Interviewer: The target is hydrogenase maturation protease from Nitriliruptor sp., and the binder is a nanobody. What stands out at the site?

Designer: A tryptophan in a loop, a broad aromatic surface. Around it are a proline, a phenylalanine and a leucine to pack on, acids and an arginine, and a short stretch of strand and loop whose backbone can form hydrogen bonds.

Interviewer: Let me put the sequences down. The target: MLVIGVGSLLRTDDAVGRVVADRLEALHLDDVEVASVHQLTPELAPSFDRRRLVVIVDAAVDVAQLTVSPIEIDGSGELMTHHLGPAGLLSFAAKLGWRPERAVAVRIPVRDLEVGTELSGEGAGLVEQALTEVRALLHSLR
And the starting nanobody: QVQLQESGGGLVQAGGSLRLSCAASGNTDILKIMGWYRQAPGKEREFVAAIQRGGRAGYADSVKGRFTISRDNAKNTVYLQMNSLKPEDTAVYYCASGGNDYWGQGTQVTVSS

Computed backbone of the complex, before any changes:
Amino acid sequence: MLVIGVGSLLRTDDAVGRVVADRLEALHLDDVEVASVHQLTPELAPSFDRRRLVVIVDAAVDVAQLTVSPIEIDGSGELMTHHLGPAGLLSFAAKLGWRPERAVAVRIPVRDLEVGTELSGEGAGLVEQALTEVRALLHSLR
Amino acid sequence: QVQLQESGGGLVQAGGSLRLSCAASGNTDILKIMGWYRQAPGKEREFVAAIQRGGRAGYADSVKGRFTISRDNAKNTVYLQMNSLKPEDTAVYYCASGGNDYWGQGTQVTVSS
Repeated sequence: MLVIGVGSLLRTDDAVGRVVADRLEALHLDDVEVASVHQLTPELAPSFDRRRLVVIVDAAVDVAQLTVSPIEIDGSGELMTHHLGPAGLLSFAAKLGWRPERAVAVRIPVRDLEVGTELSGEGAGLVEQALTEVRALLHSLR
Repeated sequence: QVQLQESGGGLVQAGGSLRLSCAASGNTDILKIMGWYRQAPGKEREFVAAIQRGGRAGYADSVKGRFTISRDNAKNTVYLQMNSLKPEDTAVYYCASGGNDYWGQGTQVTVSS
């Protein structure tokens, strides 16, 4: 199983996805691989191959609450854009034969994107919620 | 902080081979996935190959069967063995990690016909 945390280390609550990933890494869960990245990029695609589950955790400004949803594979073919989203990356990976069995996005609502290295209190609380949801997803496959 | 340094580029005849190296220094414990990209003049940068710390690798269709990515975790170095080179492989090759957190400066590969 693979968990990818996404975000900027130079923006306060934009780092929540990476914080979740780092917390999961520290747990040393069996059969769980973790990556913490600034953004989704094509070099991640080979790591999806035949994974039972891929979870992508990222901050979002367009959701009112924490959201857990399947990632839909986009057939568009625009794979080398400047802003590669989860669906775009999975579509790129699938075209090259690197397809997971399941892929899920965990989207964490954030409002504080100012420059900084520390999470807000609201952001820290949402990290705990996201950890709970990701661990539930991982346990559902064990 | 991590620094990436590419080497091994140069001029080669079509059908020839080159081996690129990417040496990583600094806090390299965070380098779980490493990749190679290339950018030809007047083109967008494109994915070439990537490798996980555990050795799982993948390739763009344009280089499959000709290029091999590998890594030496003890040396914190990633390699790209490029065989059967073609003029269209001419580009600056970049090493990258961490979803573009870290990039090398690039190394020029020129393949003459």

Designer: Both are numbered sequentially along the chain shown, so the tryptophan is W98. Nothing here has been tested at the bench: the structures and the effects on binding are all model predictions.

Interviewer: The first step is G58S, in the binder's CDR2 loop. What does G58 touch, and is binding predicted to drop with serine there?

Designer: The starting design has no pose the model trusts, so G58's contacts are unknown. Yes, binding is predicted to drop, and G58 stays. S58 brings no reliable pose either, so the contacts can't explain the loss.

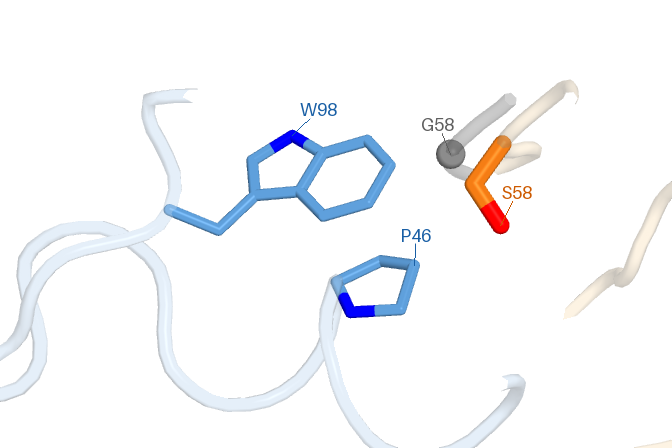
G58S in close-up, with the old side chain in gray, the new one in orange and target residues P46 and W98 in blue. Each close-up shows one of several predicted models, with close polar atoms joined by dashes; the text goes by what most predictions agree on, which may be fewer bonds.

Interviewer: Next is I33V, in CDR1. Would the variant be preferred over the current lead?

Designer: I33 has no dependable contacts to describe, for the same reason. No; neither is predicted to bind better, so I33 stays. The pose remains uncertain with V33. Both side chains are greasy and similar in shape, which probably makes the swap a quiet one.

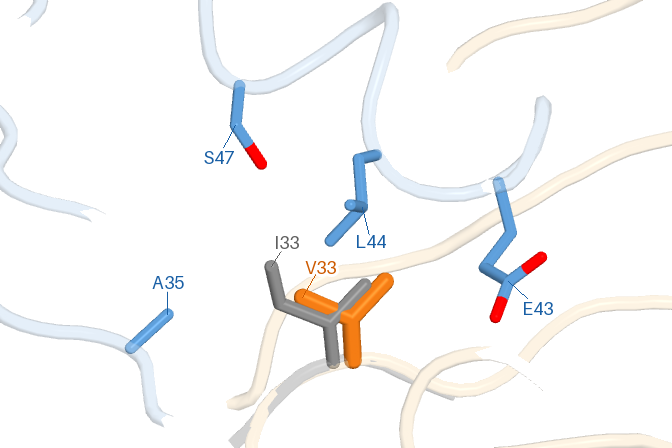
I33V in close-up, with target residues A35, E43, L44 and S47.

Interviewer: Now CDR3, with G99Q. Does it favour or disfavour binding?

Designer: G99 has no side chain, and its contacts are unknown. The mutation is predicted to favour binding, and Q99 becomes part of the current lead. The pose is now clear enough to read: Q99 packs against the target's V37, E43 and L44, its backbone pairs with the backbone of H38 and Q39, and it also makes backbone hydrogen bonds to T41 and E43. A likely reason is that glycine has no side chain to offer those three residues.

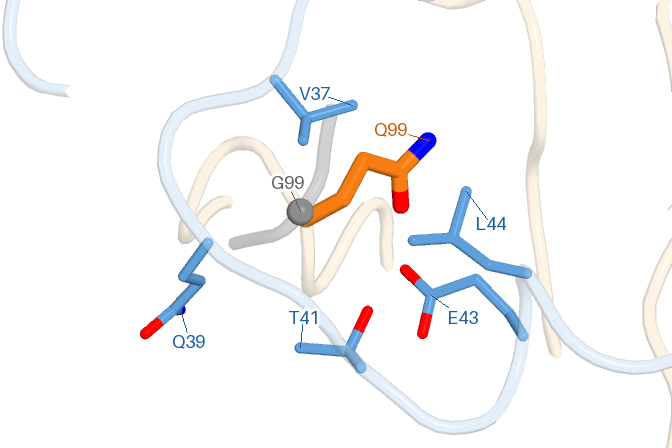
G99Q in close-up, with target residues V37, Q39, T41, E43 and L44.

Interviewer: Back to CDR2 for Q52F. Does it compromise binding?

Designer: Q52 hydrogen-bonds to the target's S47. Yes, binding is predicted to be badly compromised, so Q52 stays. With F52 the model no longer settles on a pose. Phenylalanine can't replace that side-chain hydrogen bond, which may be part of the problem.

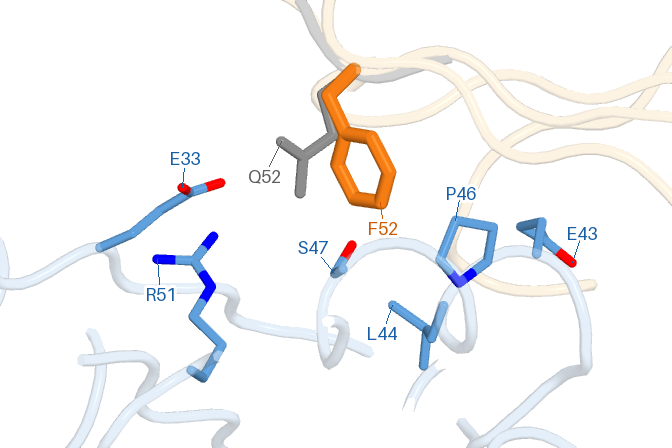
Q52F laid onto the earlier design's pose, with target residues E33, E43, L44, P46, S47 and R51.

Interviewer: Same position, different chemistry: Q52R. Assume it is introduced, and the bond to S47 is at stake again. Is binding predicted to drop?

Designer: No, it's predicted to stay about level, and Q52 is kept. R52 forms a salt bridge with the target's E33 but sits close to R51, another positive charge. Elsewhere, the binder's R56 gains a salt bridge with D49. The new attractions may be offset by the repulsion and the lost hydrogen bond.

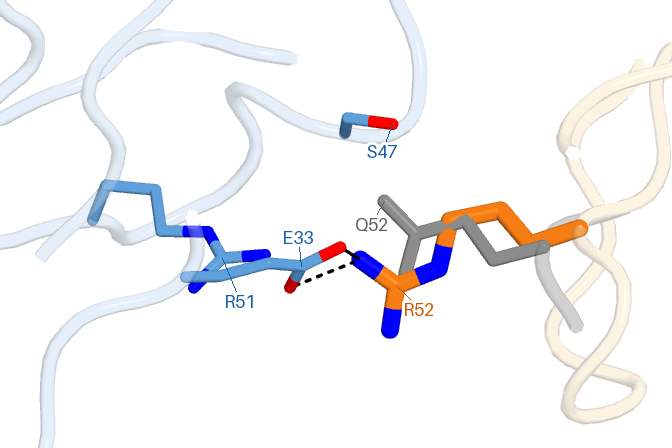
Q52R in close-up, with target residues E33, S47 and R51.

Interviewer: S97R puts a long, positive side chain at the start of CDR3. Would it be preferred over the current lead?

Designer: S97 makes only slight contact with the target's E43. No, the current lead is predicted to bind far better, so S97 remains. The pose is lost with R97. An arginine near an acid sounds attractive, but its length may simply not fit here.

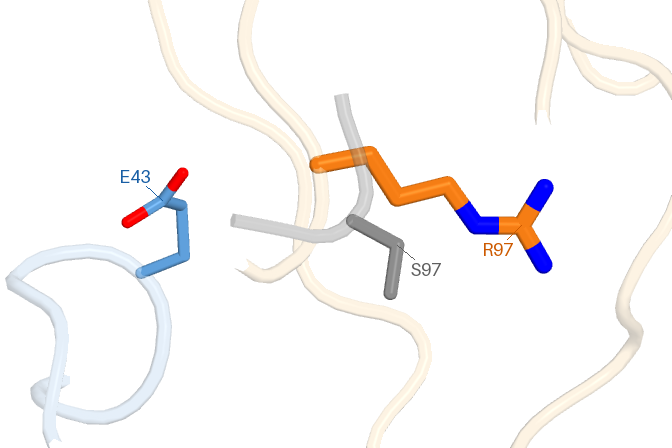
S97R in close-up, with target residue E43.

Interviewer: At the far end of CDR3 there's D101Y. Does it favour or disfavour binding?

Designer: D101 just grazes the target's Q39. The mutation is predicted to disfavour binding strongly, and D101 stays. Y101 leaves no trustworthy pose. Tyrosine is much larger and lacks the negative charge, and either change could be to blame.

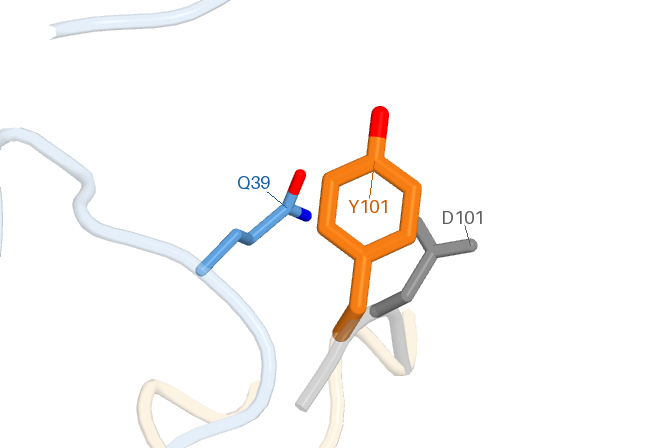
D101Y laid onto the earlier design's pose, with target residue Q39.

Interviewer: A57T is a small change in CDR2. Does it compromise binding?

Designer: A57 has only a light touch on the target's P46. The mutation doesn't compromise binding; it's predicted to strengthen it, and T57 joins Q99 in the current lead. Yet T57 touches P46 just as lightly, so the contacts don't show where the gain comes from.

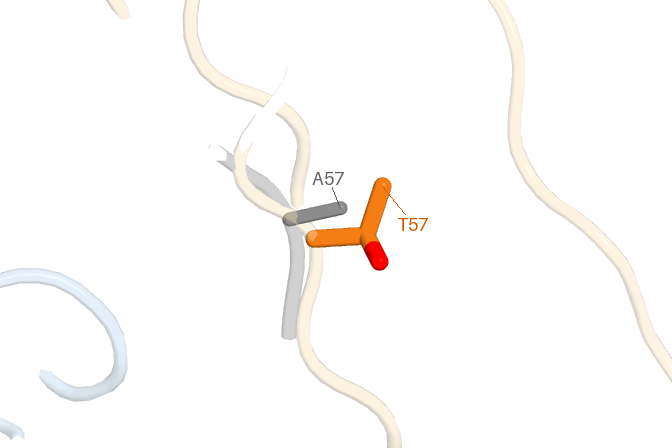
A57T in close-up, with no target residue near enough to be drawn.

Interviewer: G98A adds a single methyl group beside Q99. Is binding predicted to drop?

Designer: G98 makes backbone hydrogen bonds to the target's Q39 and E43. Yes, it's predicted to drop, and glycine is kept. A98 retains both bonds and even packs against T41, so the contacts alone don't account for the loss. Slight crowding from the methyl is one possibility.

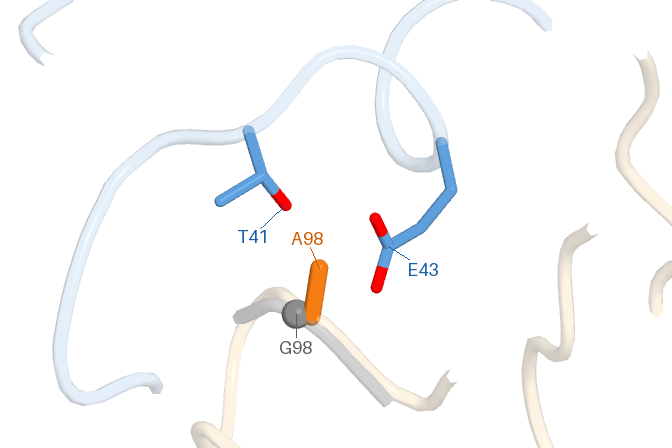
G98A in close-up, with target residues T41 and E43.

Interviewer: D101 comes up again, this time as D101L. Would leucine be preferred over the current lead?

Designer: D101 lightly touches the target's H38 and Q39. No, the current lead is predicted to bind far better, so the aspartate stays. L101 has no confident placement. Leucine, like tyrosine, is uncharged and bulkier than aspartate, so the same two suspects remain.

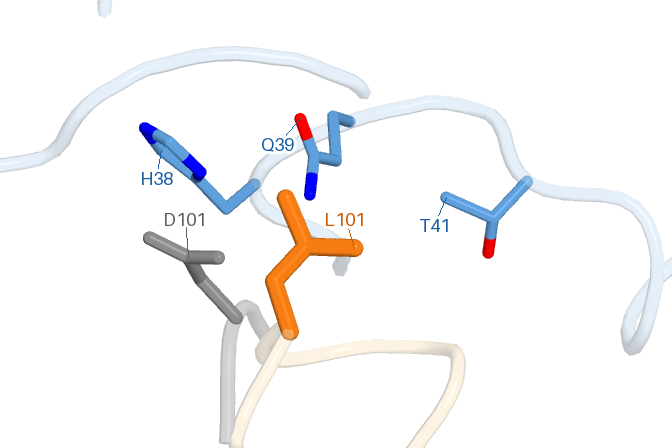
D101L laid onto the earlier design's pose, with target residues H38, Q39 and T41.

Interviewer: And G98T, where those backbone bonds to Q39 and E43 are again in play? Does it favour or disfavour binding?

Designer: It's predicted to disfavour binding strongly, and G98 stays. With T98 the pose can't be trusted, so the fate of the two bonds is unknown. Threonine is larger than alanine, which fits the idea that this spot has little room for a side chain.

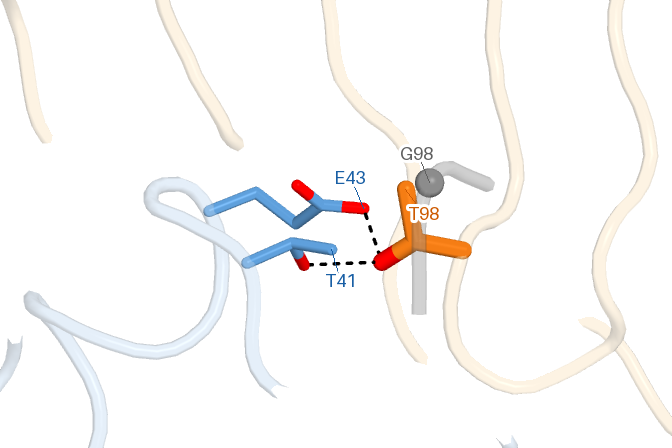
G98T in close-up, with target residues T41 and E43.

Interviewer: R56N removes a positive charge from CDR2. Does it compromise binding?

Designer: R56 lies close to two like charges on the target, R50 and R51. Even so, yes, binding is predicted to be compromised, and R56 is kept. N56 makes no lasting contact. Elsewhere in the binder, K32 hydrogen-bonds to the backbone of V34, A50 packs against P46 and Q52 against S47. Those gains don't explain a weaker prediction.

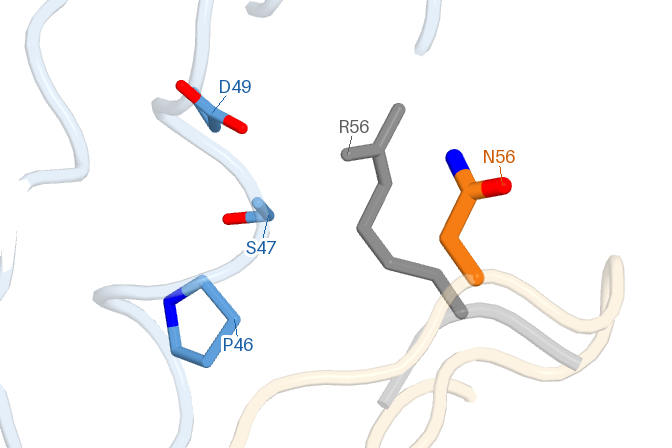
R56N in close-up, with target residues P46, S47 and D49.

Interviewer: Back to position 99, with Q99D. It's a shorter side chain, and negative. Is binding predicted to drop?

Designer: Q99 packs against V37, E43 and L44 and holds the backbone bonds to H38, Q39, T41 and E43. Yes, a large drop is predicted, and Q99 stays. D99 costs the design its confident pose. A negative charge near the target's E43 is probably unwelcome.

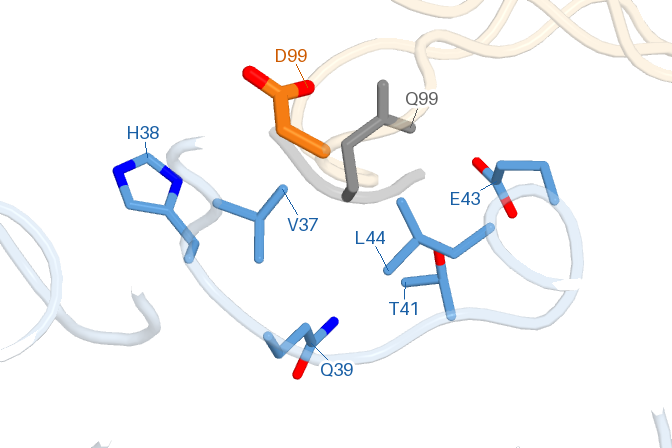
Q99D in close-up, with target residues V37, H38, Q39, T41, E43 and L44.

Interviewer: What about Q99G, which removes that packing side chain altogether, now with T57 in place? Would it be preferred?

Designer: No, the current lead is predicted to bind better, so Q99 stays. G99 keeps its backbone bonds to T41 and E43 but loses the packing and the pairing with H38 and Q39. Neighbouring G98 loses its own bonds to Q39 and E43. K32, A50 and Q52 gain contacts with V34, P46 and S47, evidently not enough to compensate. The lost packing probably matters.

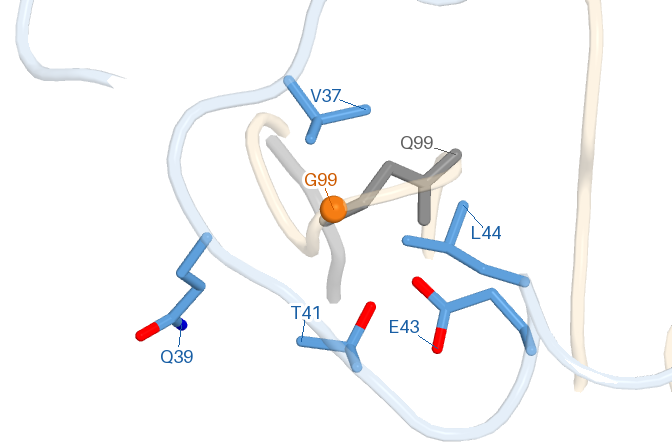
Q99G in close-up, with target residues V37, Q39, T41, E43 and L44.

Interviewer: Then Q99V: a compact, greasy side chain facing the same V37, E43 and L44. Does it favour binding?

Designer: It's predicted to favour binding, and V99 replaces Q99 in the lead. V99 keeps all of Q99's packing and backbone bonds. R56 now packs against P46, while Y37 in the binder's framework loses its hydrogen bond to E43's backbone and its packing there. Valine probably suits V37 and L44 better because it has no polar group to bury.

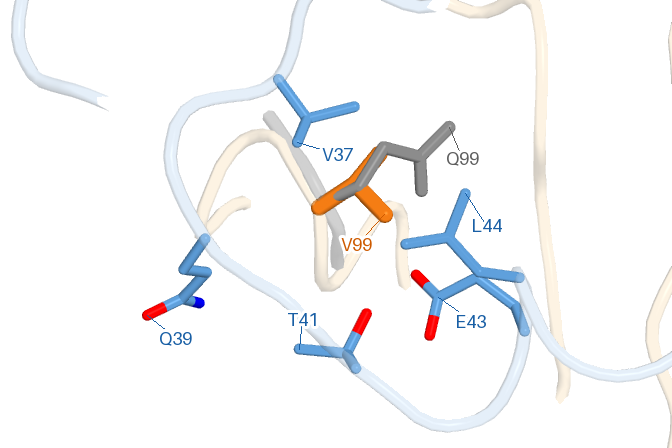
Q99V in close-up, with target residues V37, Q39, T41, E43 and L44.

Interviewer: So where does that leave the design?

Designer: The overall best is the start plus A57T/G99V, predicted to bind far better than the start, with moderate confidence in its interface. The final sequence: QVQLQESGGGLVQAGGSLRLSCAASGNTDILKIMGWYRQAPGKEREFVAAIQRGGRTGYADSVKGRFTISRDNAKNTVYLQMNSLKPEDTAVYYCASGVNDYWGQGTQVTVSS

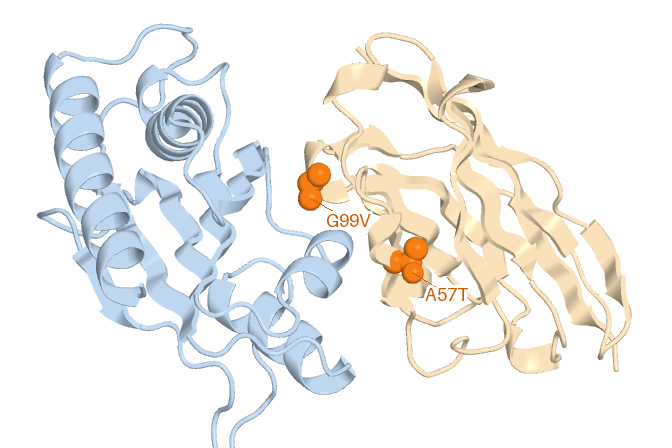
The whole final complex, with the target in pale blue, the binder in pale orange and the side chains that differ from the start as orange spheres.

Interviewer: What does this target want from a binder?

Designer: The predictions favor a CDR3 that lies along the target's H38 to E43 stretch and bonds to it through its backbone. Position 99 carries much of that. It wants an uncharged side chain with some body: valine does better than glutamine, glutamine better than glycine, and aspartate does very badly. Position 98 wants glycine, since alanine costs something and threonine far more.

Interviewer: And around those two?

Designer: Keep S97 and D101. Their contacts are slight, but arginine at 97, and tyrosine or leucine at 101, are all predicted to be very harmful. In CDR2, position 52 accepts glutamine or arginine but not phenylalanine. R56 is better than asparagine, T57 better than A57 and G58 better than serine, though the contacts don't say why. At 33, isoleucine and valine look interchangeable, and I33 packs against E43 in the final model.

Interviewer: What about W98, where we began?

Designer: The framework reaches it. F47 packs against W98, F92, P42 and E43, while Y37 rests on P42 and hydrogen-bonds to E43. Neither was varied, so their importance is inferred from contacts alone. The predictions favor keeping that aromatic patch, giving V37 and L44 a compact greasy partner, and avoiding both bulk at 98 and negative charge at 99.